# Shaping an antibody interface against a FeoA protein

The target is a FeoA family protein from Aminobacterium, one of a group of small bacterial proteins associated with ferrous iron uptake. The site lies where the two ends of its chain meet, alongside short helices and neighbouring strands.

Target sequence: MMPLSFVREGAVVKVENLAGGMSFRKRMAELGLLPGSVFTVLRTGGGPFLLKIGETRLALGQGVGNRIFVREI

Starting antibody Fv: VH: QVQLVQSGAEVKKPGASVKVSCKAFGYTFTSSLIHWVRQAPGQGLEWVGWIFIGTGETNYAQKFQGRVTMTRDTSISTAYMELSRLRSDDTAVYYCARVTSKTRALDIWGQGTMVTVSS VL: DIQMTQSPSSVSASVGDRVTIACRASESIKNNLNWYQQRPGKAPQLLIYAASNLQSGVPSRFSGSGSGTDFTLTINSLQPEDFATYYCQQYYSETGTFGGGTKLEIK

A model of the two together, with the target as the first chain:
């Protein structure tokens, strides 16, 4: 597994772990980002991460990417 | 100047442990992965594992699982690799190398640490 | 694990020659391939990342190409400092597997 910040655009990844406190984990869960969640990285670099989960697009701040650990599938 | 500086050569007996250090200079240590890669004399490069400095999360090659531990001390910008239950085929140069999200490649390497395991 | 196979294992060439080194992955790694140069007695250095991007400070005589399973490093107009061992590395999986290396020797 590796931090989301290190994943290239177009990768399909699965969440393995969330490195943060209760508040962070609750925020991610509300967005559908739980261990086992699968999504596509649509955009990185310079701005927020843009992800695709099913038909939903999600934007995450750059600092968040260092606390979401994923495995490319 | 961005660089990684490793601890000096080690000579160990079979069954012992070794701990190699890797001190980072000139960049934001906590935003990087540190990979450990070894090279036995006359052989190719072998990936040992990585540590993400920001959280301390690790990922080890299957071959080293249970024998390797990677840690860091962010207060002195230093990463560590400890290899236990050493055997003669662990004799190698051990490199630390940095990965950032820019290249996703080992863009800066330490000078290497020779670890010799002999009876 | 994804296995990386480099060929040839060694090549003998002269200054000014064009040299091509191949790397093959056991399954598709898309463009997730890096090339490193290691001169005798030295640590490796990054040459190319993401299959074809030159690292800062690397001379333009180096180029990389390929995607999927088949990748090539090309050195145009070989220079004396280019005699070294070259490694490919995949980073599509978490393991970061290296090829076996290609030793480039002076003829």

Every structure and every verdict on binding here comes from computation, with no experiment behind it. Antibody residues carry H: or L: for the heavy or light chain, and target residues have no prefix. Numbering runs sequentially along each chain rather than by an antibody scheme. Each mutant is made from, and compared with, the best design so far, called the reference.

In the starting design, H:Leu33, H:Val99, H:Ser101 and H:Arg104 gather around Phe6. H:Phe52 spans Pro3, Phe6, Asn66 and Phe69, while H:Trp50 lies against Met1 and Met2.

## CDR-H2 and the CDR3 loops

H:Glu57 rests on Phe69, H:Ser101 touches Phe6, and L:Tyr91 has no lasting contact with the target. Is H:E57F + H:S101K + L:Y91W an improvement on the starting design?

Yes, a large predicted improvement, and this mutant becomes the reference. The antibody shifts on the target. H:Phe57 covers Asn17, Ala19 and Phe69, H:Lys101 stays on Phe6, and L:Trp91 meets Met1 and Met2, with a main-chain hydrogen bond to Met1. H:Arg104 also gains a salt bridge to Glu72. Broad aromatic rings plausibly suit these largely nonpolar surfaces, though no single replacement can take the credit.

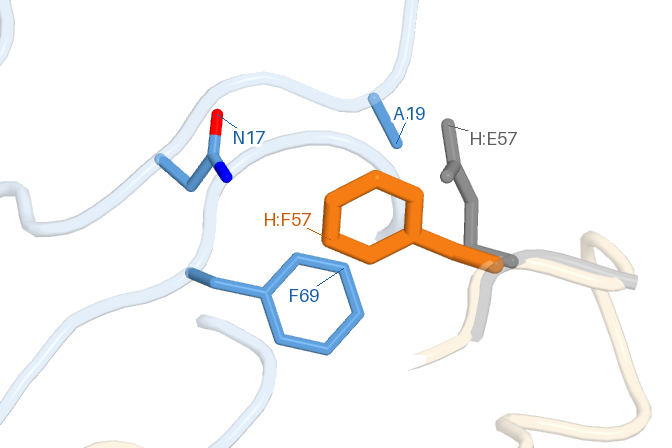
H:E57F beside Asn17, Ala19 and Phe69, with the old binder laid onto the new pose, the old side chain in gray, the new one in orange and target residues in blue. Throughout, dashed lines are the polar contacts of just the one model drawn; the description keeps to bonds found in a majority of the models.

H:Arg104 now touches Met2, hydrogen-bonds to the Phe6 backbone and pairs with Glu72, although it sits near the similarly charged Arg8. L:Trp91 holds Met1 and Met2, while L:Tyr92 leans on Arg71 and bonds to the backbones of Met1 and Glu72. What does H:R104T + L:W91Y + L:Y92F do to affinity?

It lowers the predicted affinity, so the reference stands. Threonine keeps only Met2, L:Tyr91 keeps only the backbone bond, and L:Phe92 keeps only Arg71. Even conservative aromatic replacements remove ring surface or a hydroxyl, and any of these losses may contribute.

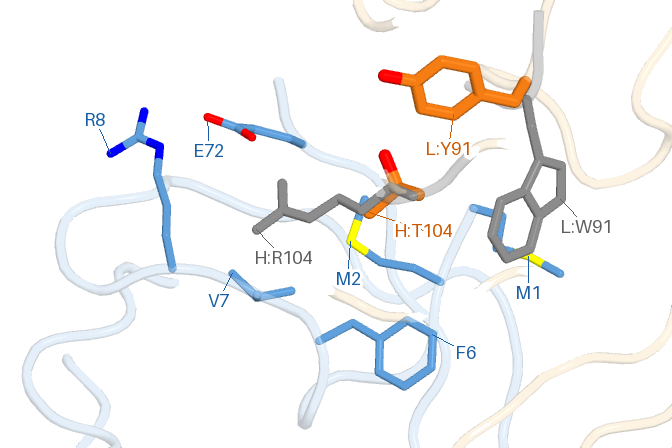
H:R104T and L:W91Y with Met1, Met2, Phe6, Arg8 and Glu72.

H:Ser31 only grazes Phe6, H:Gly54 has no regular partner, and L:Glu94 lies on Met1 with its negative charge near Glu16. With H:S31A + H:G54N + L:E94T, is binding tightened or loosened?

Tightened, by the look of the model, and all three replacements pass into the reference. H:Asn54 settles against Asn66 and hydrogen-bonds to it. L:Thr94 retains Met1 without placing an acid beside Glu16, while H:Ala31 remains marginal. The new polar pairing and the relief of repulsion are both reasonable explanations, which this mutant cannot separate.

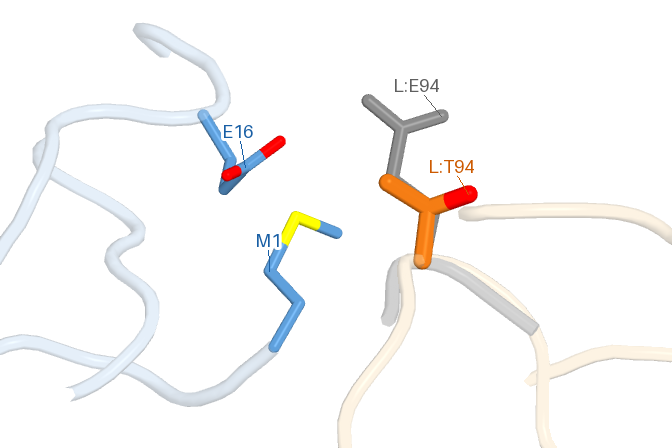
L:E94T beside Met1 and Glu16.

## Phe6, Phe69 and the target's C terminus

In CDR-H3, H:Lys101 lies against Phe6. Is binding lost with H:K101L?

Yes, predicted binding declines sharply, and lysine stays. Leucine still touches Phe6, so the local contact does not explain the drop. Farther away, L:Trp91 trades its packing against Met1 for Pro3 and bonds differently to Met1, while L:Lys30 leaves Ile73 for a salt bridge with Glu72. A branched side chain may seat the antibody differently from a long, flexible one.

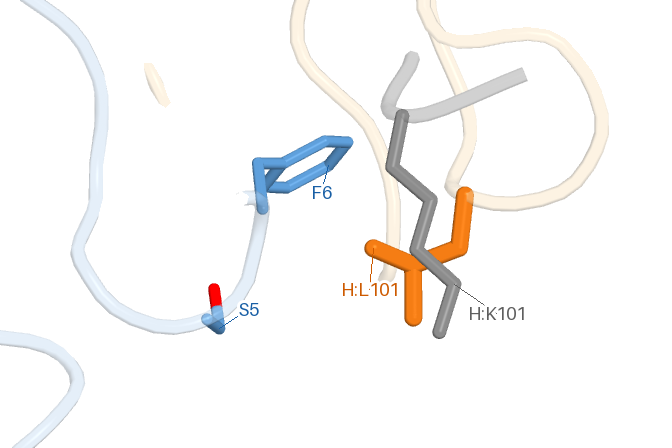
H:K101L beside Ser5 and Phe6.

H:Ala31 brushes Phe6, and H:Phe52 covers Pro3, Asn66 and Phe69. L:Tyr92 links the target's two ends through Met1, Arg71 and Glu72. Does H:A31I + H:F52L + L:Y92R improve on the reference?

No, it is predicted to be a long step backward. H:Ile31 remains peripheral, and H:Leu52 keeps the old partners while adding Phe6. L:Arg92 moves onto Glu72 and Ile73 without the tyrosine's hydrogen bonds, and L:Trp91 loses its main-chain bond to Met1. Disruption of CDR-L3 is a likely contributor, although losing the ring of H:Phe52 could matter too.

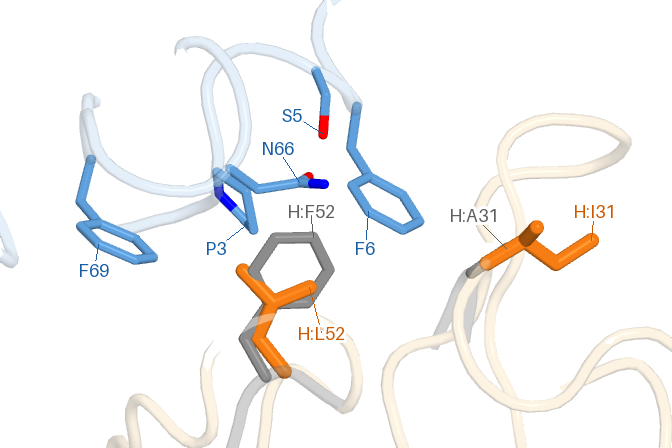
H:F52L and H:A31I among Pro3, Ser5, Phe6, Asn66 and Phe69.

H:Asn54 bonds to Asn66, H:Phe57 sits over Ala19 and Phe69, and L:Tyr92 still engages Met1, Arg71 and Glu72. What happens to affinity with H:N54S + H:F57L + L:Y92K?

Computed affinity falls steeply, and the mutant is set aside. The shorter serine lets go of Asn66, leucine touches Met1 and Phe69 but misses Ala19, and lysine merely rests against Glu72. L:Thr94 gains a bond to the Met1 backbone, apparently too little to compensate. Notice that putting a positive residue near a glutamate does not guarantee a salt bridge.

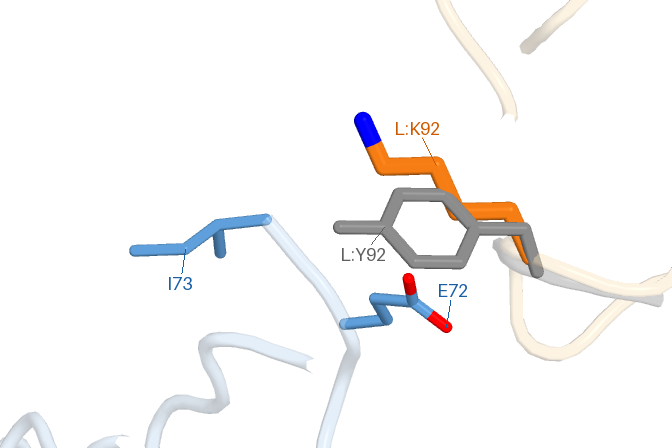
L:Y92K near Glu72 and Ile73, with the old binder laid onto the new pose.

## Along Met1, Met2 and Phe6

H:Asn59, in CDR-H2, makes only glancing contact with Met1. Does H:N59L tighten binding or loosen it?

Seemingly neither: the prediction is about level, and the reference is kept. Leucine hardly reaches Met1 either, and L:Trp91 loses its packing there. Extra hydrophobicity probably offers little unless the side chain becomes buried against something.

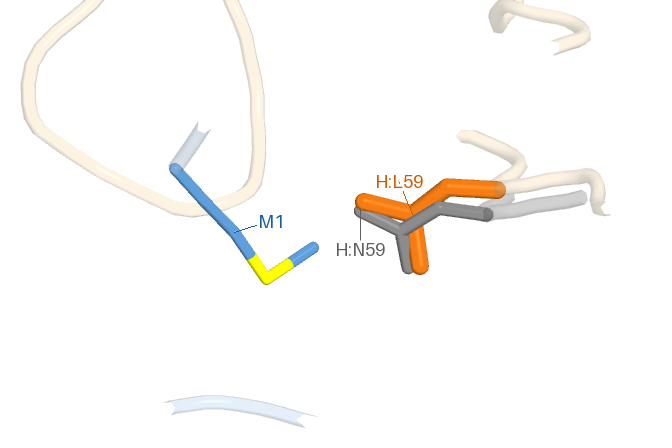
H:N59L beside Met1.

H:Thr100 skims Phe6, H:Lys101 lies against it, and L:Trp91 holds Met1 and Met2. Is binding lost with H:T100D + H:K101S + L:W91F?

Yes, modelled binding declines greatly. H:Asp100 and H:Ser101 meet Phe6 much as their predecessors do, but L:Phe91 retains only a faint touch on Met2. The hydrogen bond from H:Asn54 to Asn66 also disappears. The smaller ring may fail to cover the methionines, though the replacements also make CDR-H3 more negative, so the blame cannot be assigned.

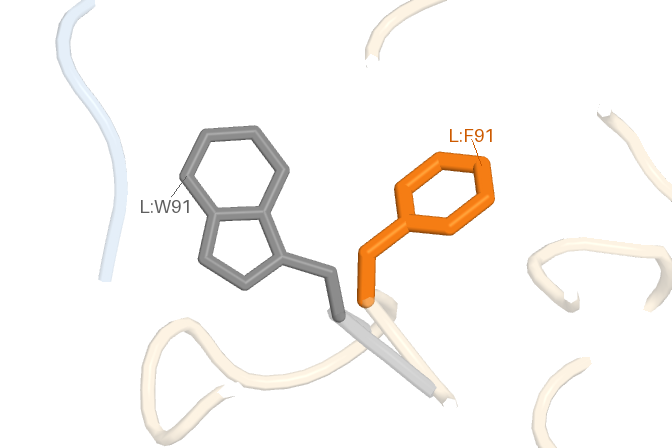
L:W91F, with the old binder laid onto the new pose.

H:Ser32 is at the fringe of Phe6, H:Arg104 contacts Met2 and the Phe6 backbone, and L:Tyr92 joins Met1 to Arg71 and Glu72. Is H:S32F + H:R104G + L:Y92N an improvement?

No, it is a major predicted setback. The model finds no reliable placement for this mutant, so there are no new contacts to interpret. Adding bulk in CDR-H1 while shrinking two interface side chains may be more than the fit can absorb, but that is conjecture.

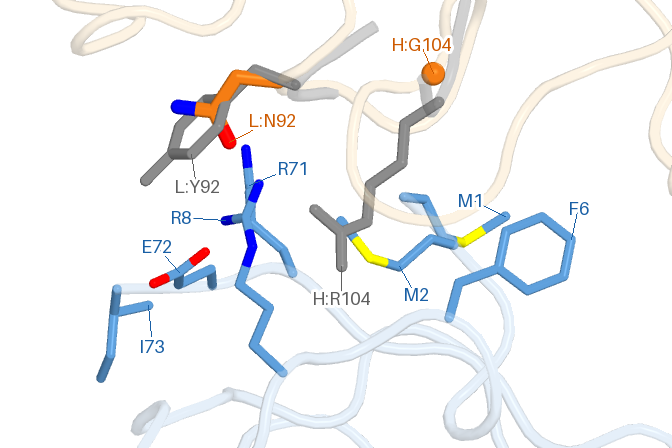
L:Y92N and H:R104G near Met1, Met2, Phe6, Arg71 and Glu72, with the mutant laid onto the earlier design's pose.

H:Phe57 covers Ala19 and Phe69, H:Arg104 reaches Met2 and the Phe6 backbone, and L:Thr94 touches Met1. What does H:F57Y + H:R104G + L:T94G do to affinity?

It leaves predicted affinity about unchanged, and the reference remains. H:Gly104 has no stable contact, and L:Gly94 only brushes Met1 and Met2. H:Tyr57, however, keeps Ala19 and Phe69, adds Met1 and Asn17, and hydrogen-bonds to Asn17. Its gains may offset the losses. In this combination, at least, the arginine is dispensable.

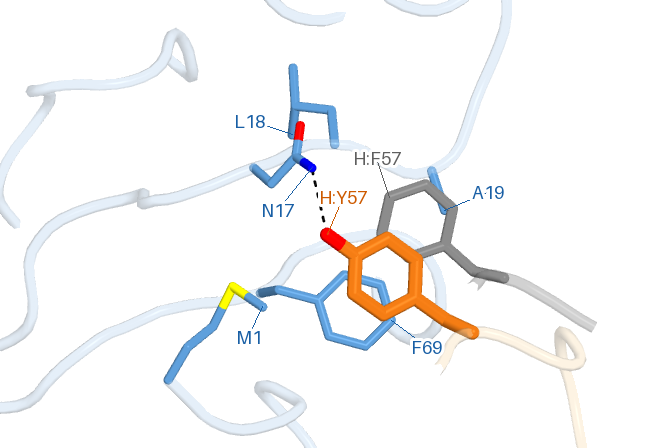
H:F57Y with Met1, Asn17, Leu18, Ala19 and Phe69.

Now take H:Arg104 alone, with its Met2 contact and its bond to the Phe6 backbone. With H:R104Y, is binding tightened or loosened?

Loosened, according to the prediction, so arginine stays. Tyrosine preserves both interactions and adds packing against Phe6, while H:Leu33 loses Pro3. These contacts explain the result poorly. Arginine's charge or flexibility may help, or a rigid ring may simply be awkward here.

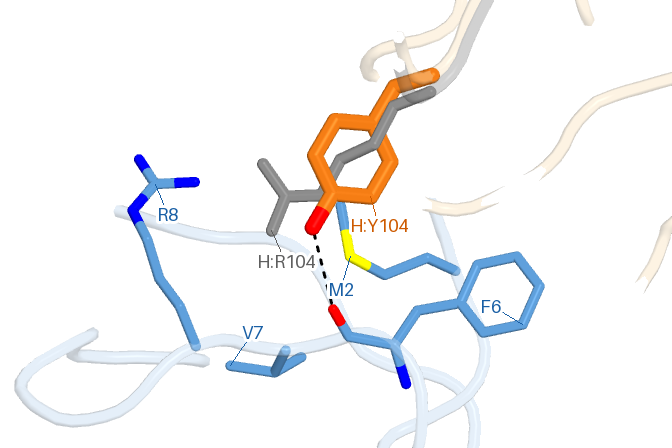
H:R104Y beside Met2, Phe6, Val7 and Arg8.

## The CDR3 margins and the aromatic patch

L:Gly96, toward the end of CDR-L3, makes no persistent contact with the target. Is binding lost with L:G96D?

No, binding is predicted to gain, and this mutant becomes the reference. The aspartate has no persistent target contact either. Nearby, L:Thr94 gains Glu16, while L:Trp91 loses its packing against Met1 and L:Tyr92 its main-chain bond to that residue. The benefit appears indirect: replacing a flexible glycine may alter the loop's preferred shape.

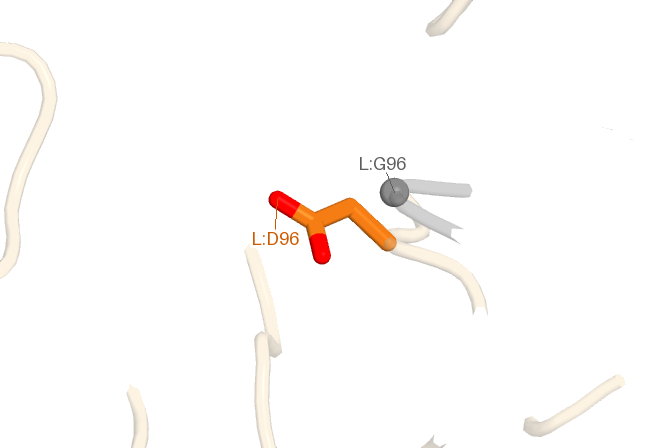
L:G96D, with no target residue close enough to be drawn.

H:Thr100 still only skims Phe6. Is H:T100F an improvement over the reference?

No, the model makes it a step backward. The new ring scarcely meets Phe6. H:Val99 gains contact with Phe6 as H:Phe52 loses it, and L:Tyr92 recovers its bond to Met1. The added bulk seems to rearrange its neighbours without contributing a useful surface of its own.

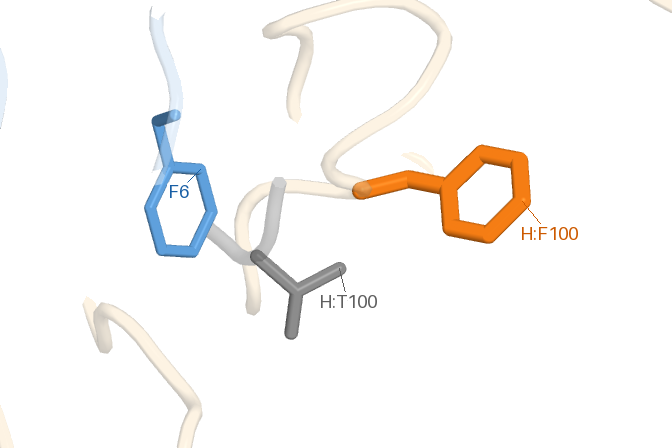
H:T100F beside Phe6.

H:Leu33 rests on Phe6, L:Lys30 touches Ile73 and bonds to its backbone, and L:Ser93 shares a main-chain hydrogen bond with Met1. What becomes of affinity with H:L33F + L:K30V + L:S93V?

Predicted affinity drops a long way. H:Phe33 spreads over Pro3, Phe6 and Phe69, but both valines lose the hydrogen bonds and make only faint contact. L:Trp91 also slips off Met2. Serine's bond uses its backbone, so its loss suggests that the loop has moved. Weaker anchoring at the target's ends, crowding by the new ring, or both could be responsible.

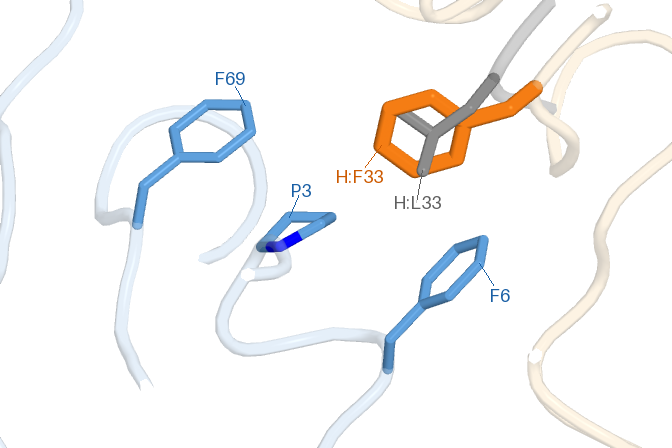
H:L33F among Pro3, Phe6 and Phe69.

In this reference, H:Phe57 lies across Asn17, Ala19 and Phe69. Does H:F57M tighten or loosen binding?

It loosens it, by the look of the computation, and phenylalanine stays. Methionine touches the same residues, so the difference probably lies in how well it fits them. A flat, rigid ring can cover a surface while giving up less freedom than a flexible chain.

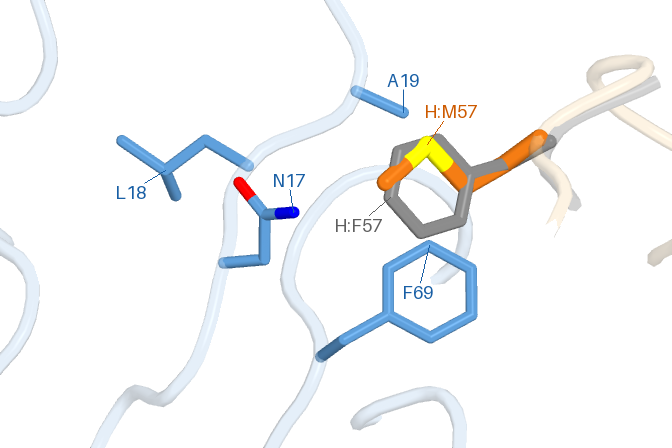
H:F57M beside Asn17, Leu18, Ala19 and Phe69.

## The whole interface

The best design is the reference established by L:G96D. It carries H:S31A + H:G54N + H:E57F + H:S101K + L:Y91W + L:E94T + L:G96D, has a confidently modelled interface, and is predicted to bind far better than the start.

Final sequences: VH: QVQLVQSGAEVKKPGASVKVSCKAFGYTFTASLIHWVRQAPGQGLEWVGWIFINTGFTNYAQKFQGRVTMTRDTSISTAYMELSRLRSDDTAVYYCARVTKKTRALDIWGQGTMVTVSS VL: DIQMTQSPSSVSASVGDRVTIACRASESIKNNLNWYQQRPGKAPQLLIYAASNLQSGVPSRFSGSGSGTDFTLTINSLQPEDFATYYCQQWYSTTDTFGGGTKLEIK

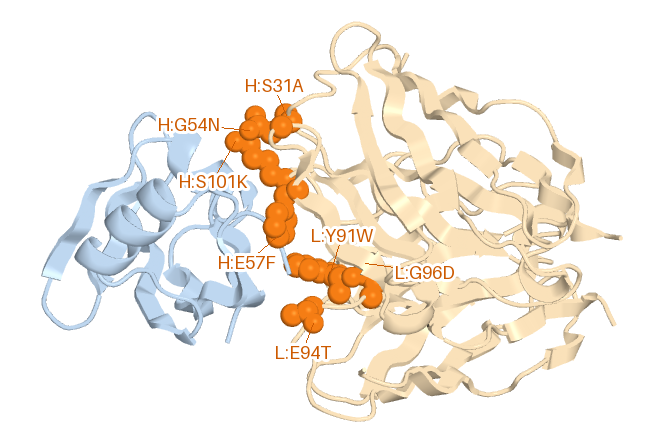
The whole final complex, with the target in pale blue, the binder in pale orange and side chains that differ from the start as orange spheres.

So what does this target want? The predictions favor aromatic cover over its nonpolar surface, with H:Trp50, H:Phe52 and H:Phe57 around Phe69 and L:Trp91 beside Met2. Single replacements support H:Phe57 over methionine, H:Arg104 over tyrosine, L:Asp96 over glycine and, most strongly, H:Lys101 over leucine. Tyrosine at H:57 and glycine at H:104 are tolerated together in a mutant that also carries L:T94G.

Around that core, the predictions favor polar partners: H:Asn54 for Asn66, neutral L:Thr94 beside Glu16, and L:Lys30, L:Tyr92 and L:Ser93 for the backbone at the target's two ends. These preferences, like that for L:Trp91, rest on combined replacements and are less certain. The predictions argue against shrinking L:Trp91, replacing L:Tyr92, or adding hydrophobic bulk to CDR-H3 merely because Phe6 is nearby.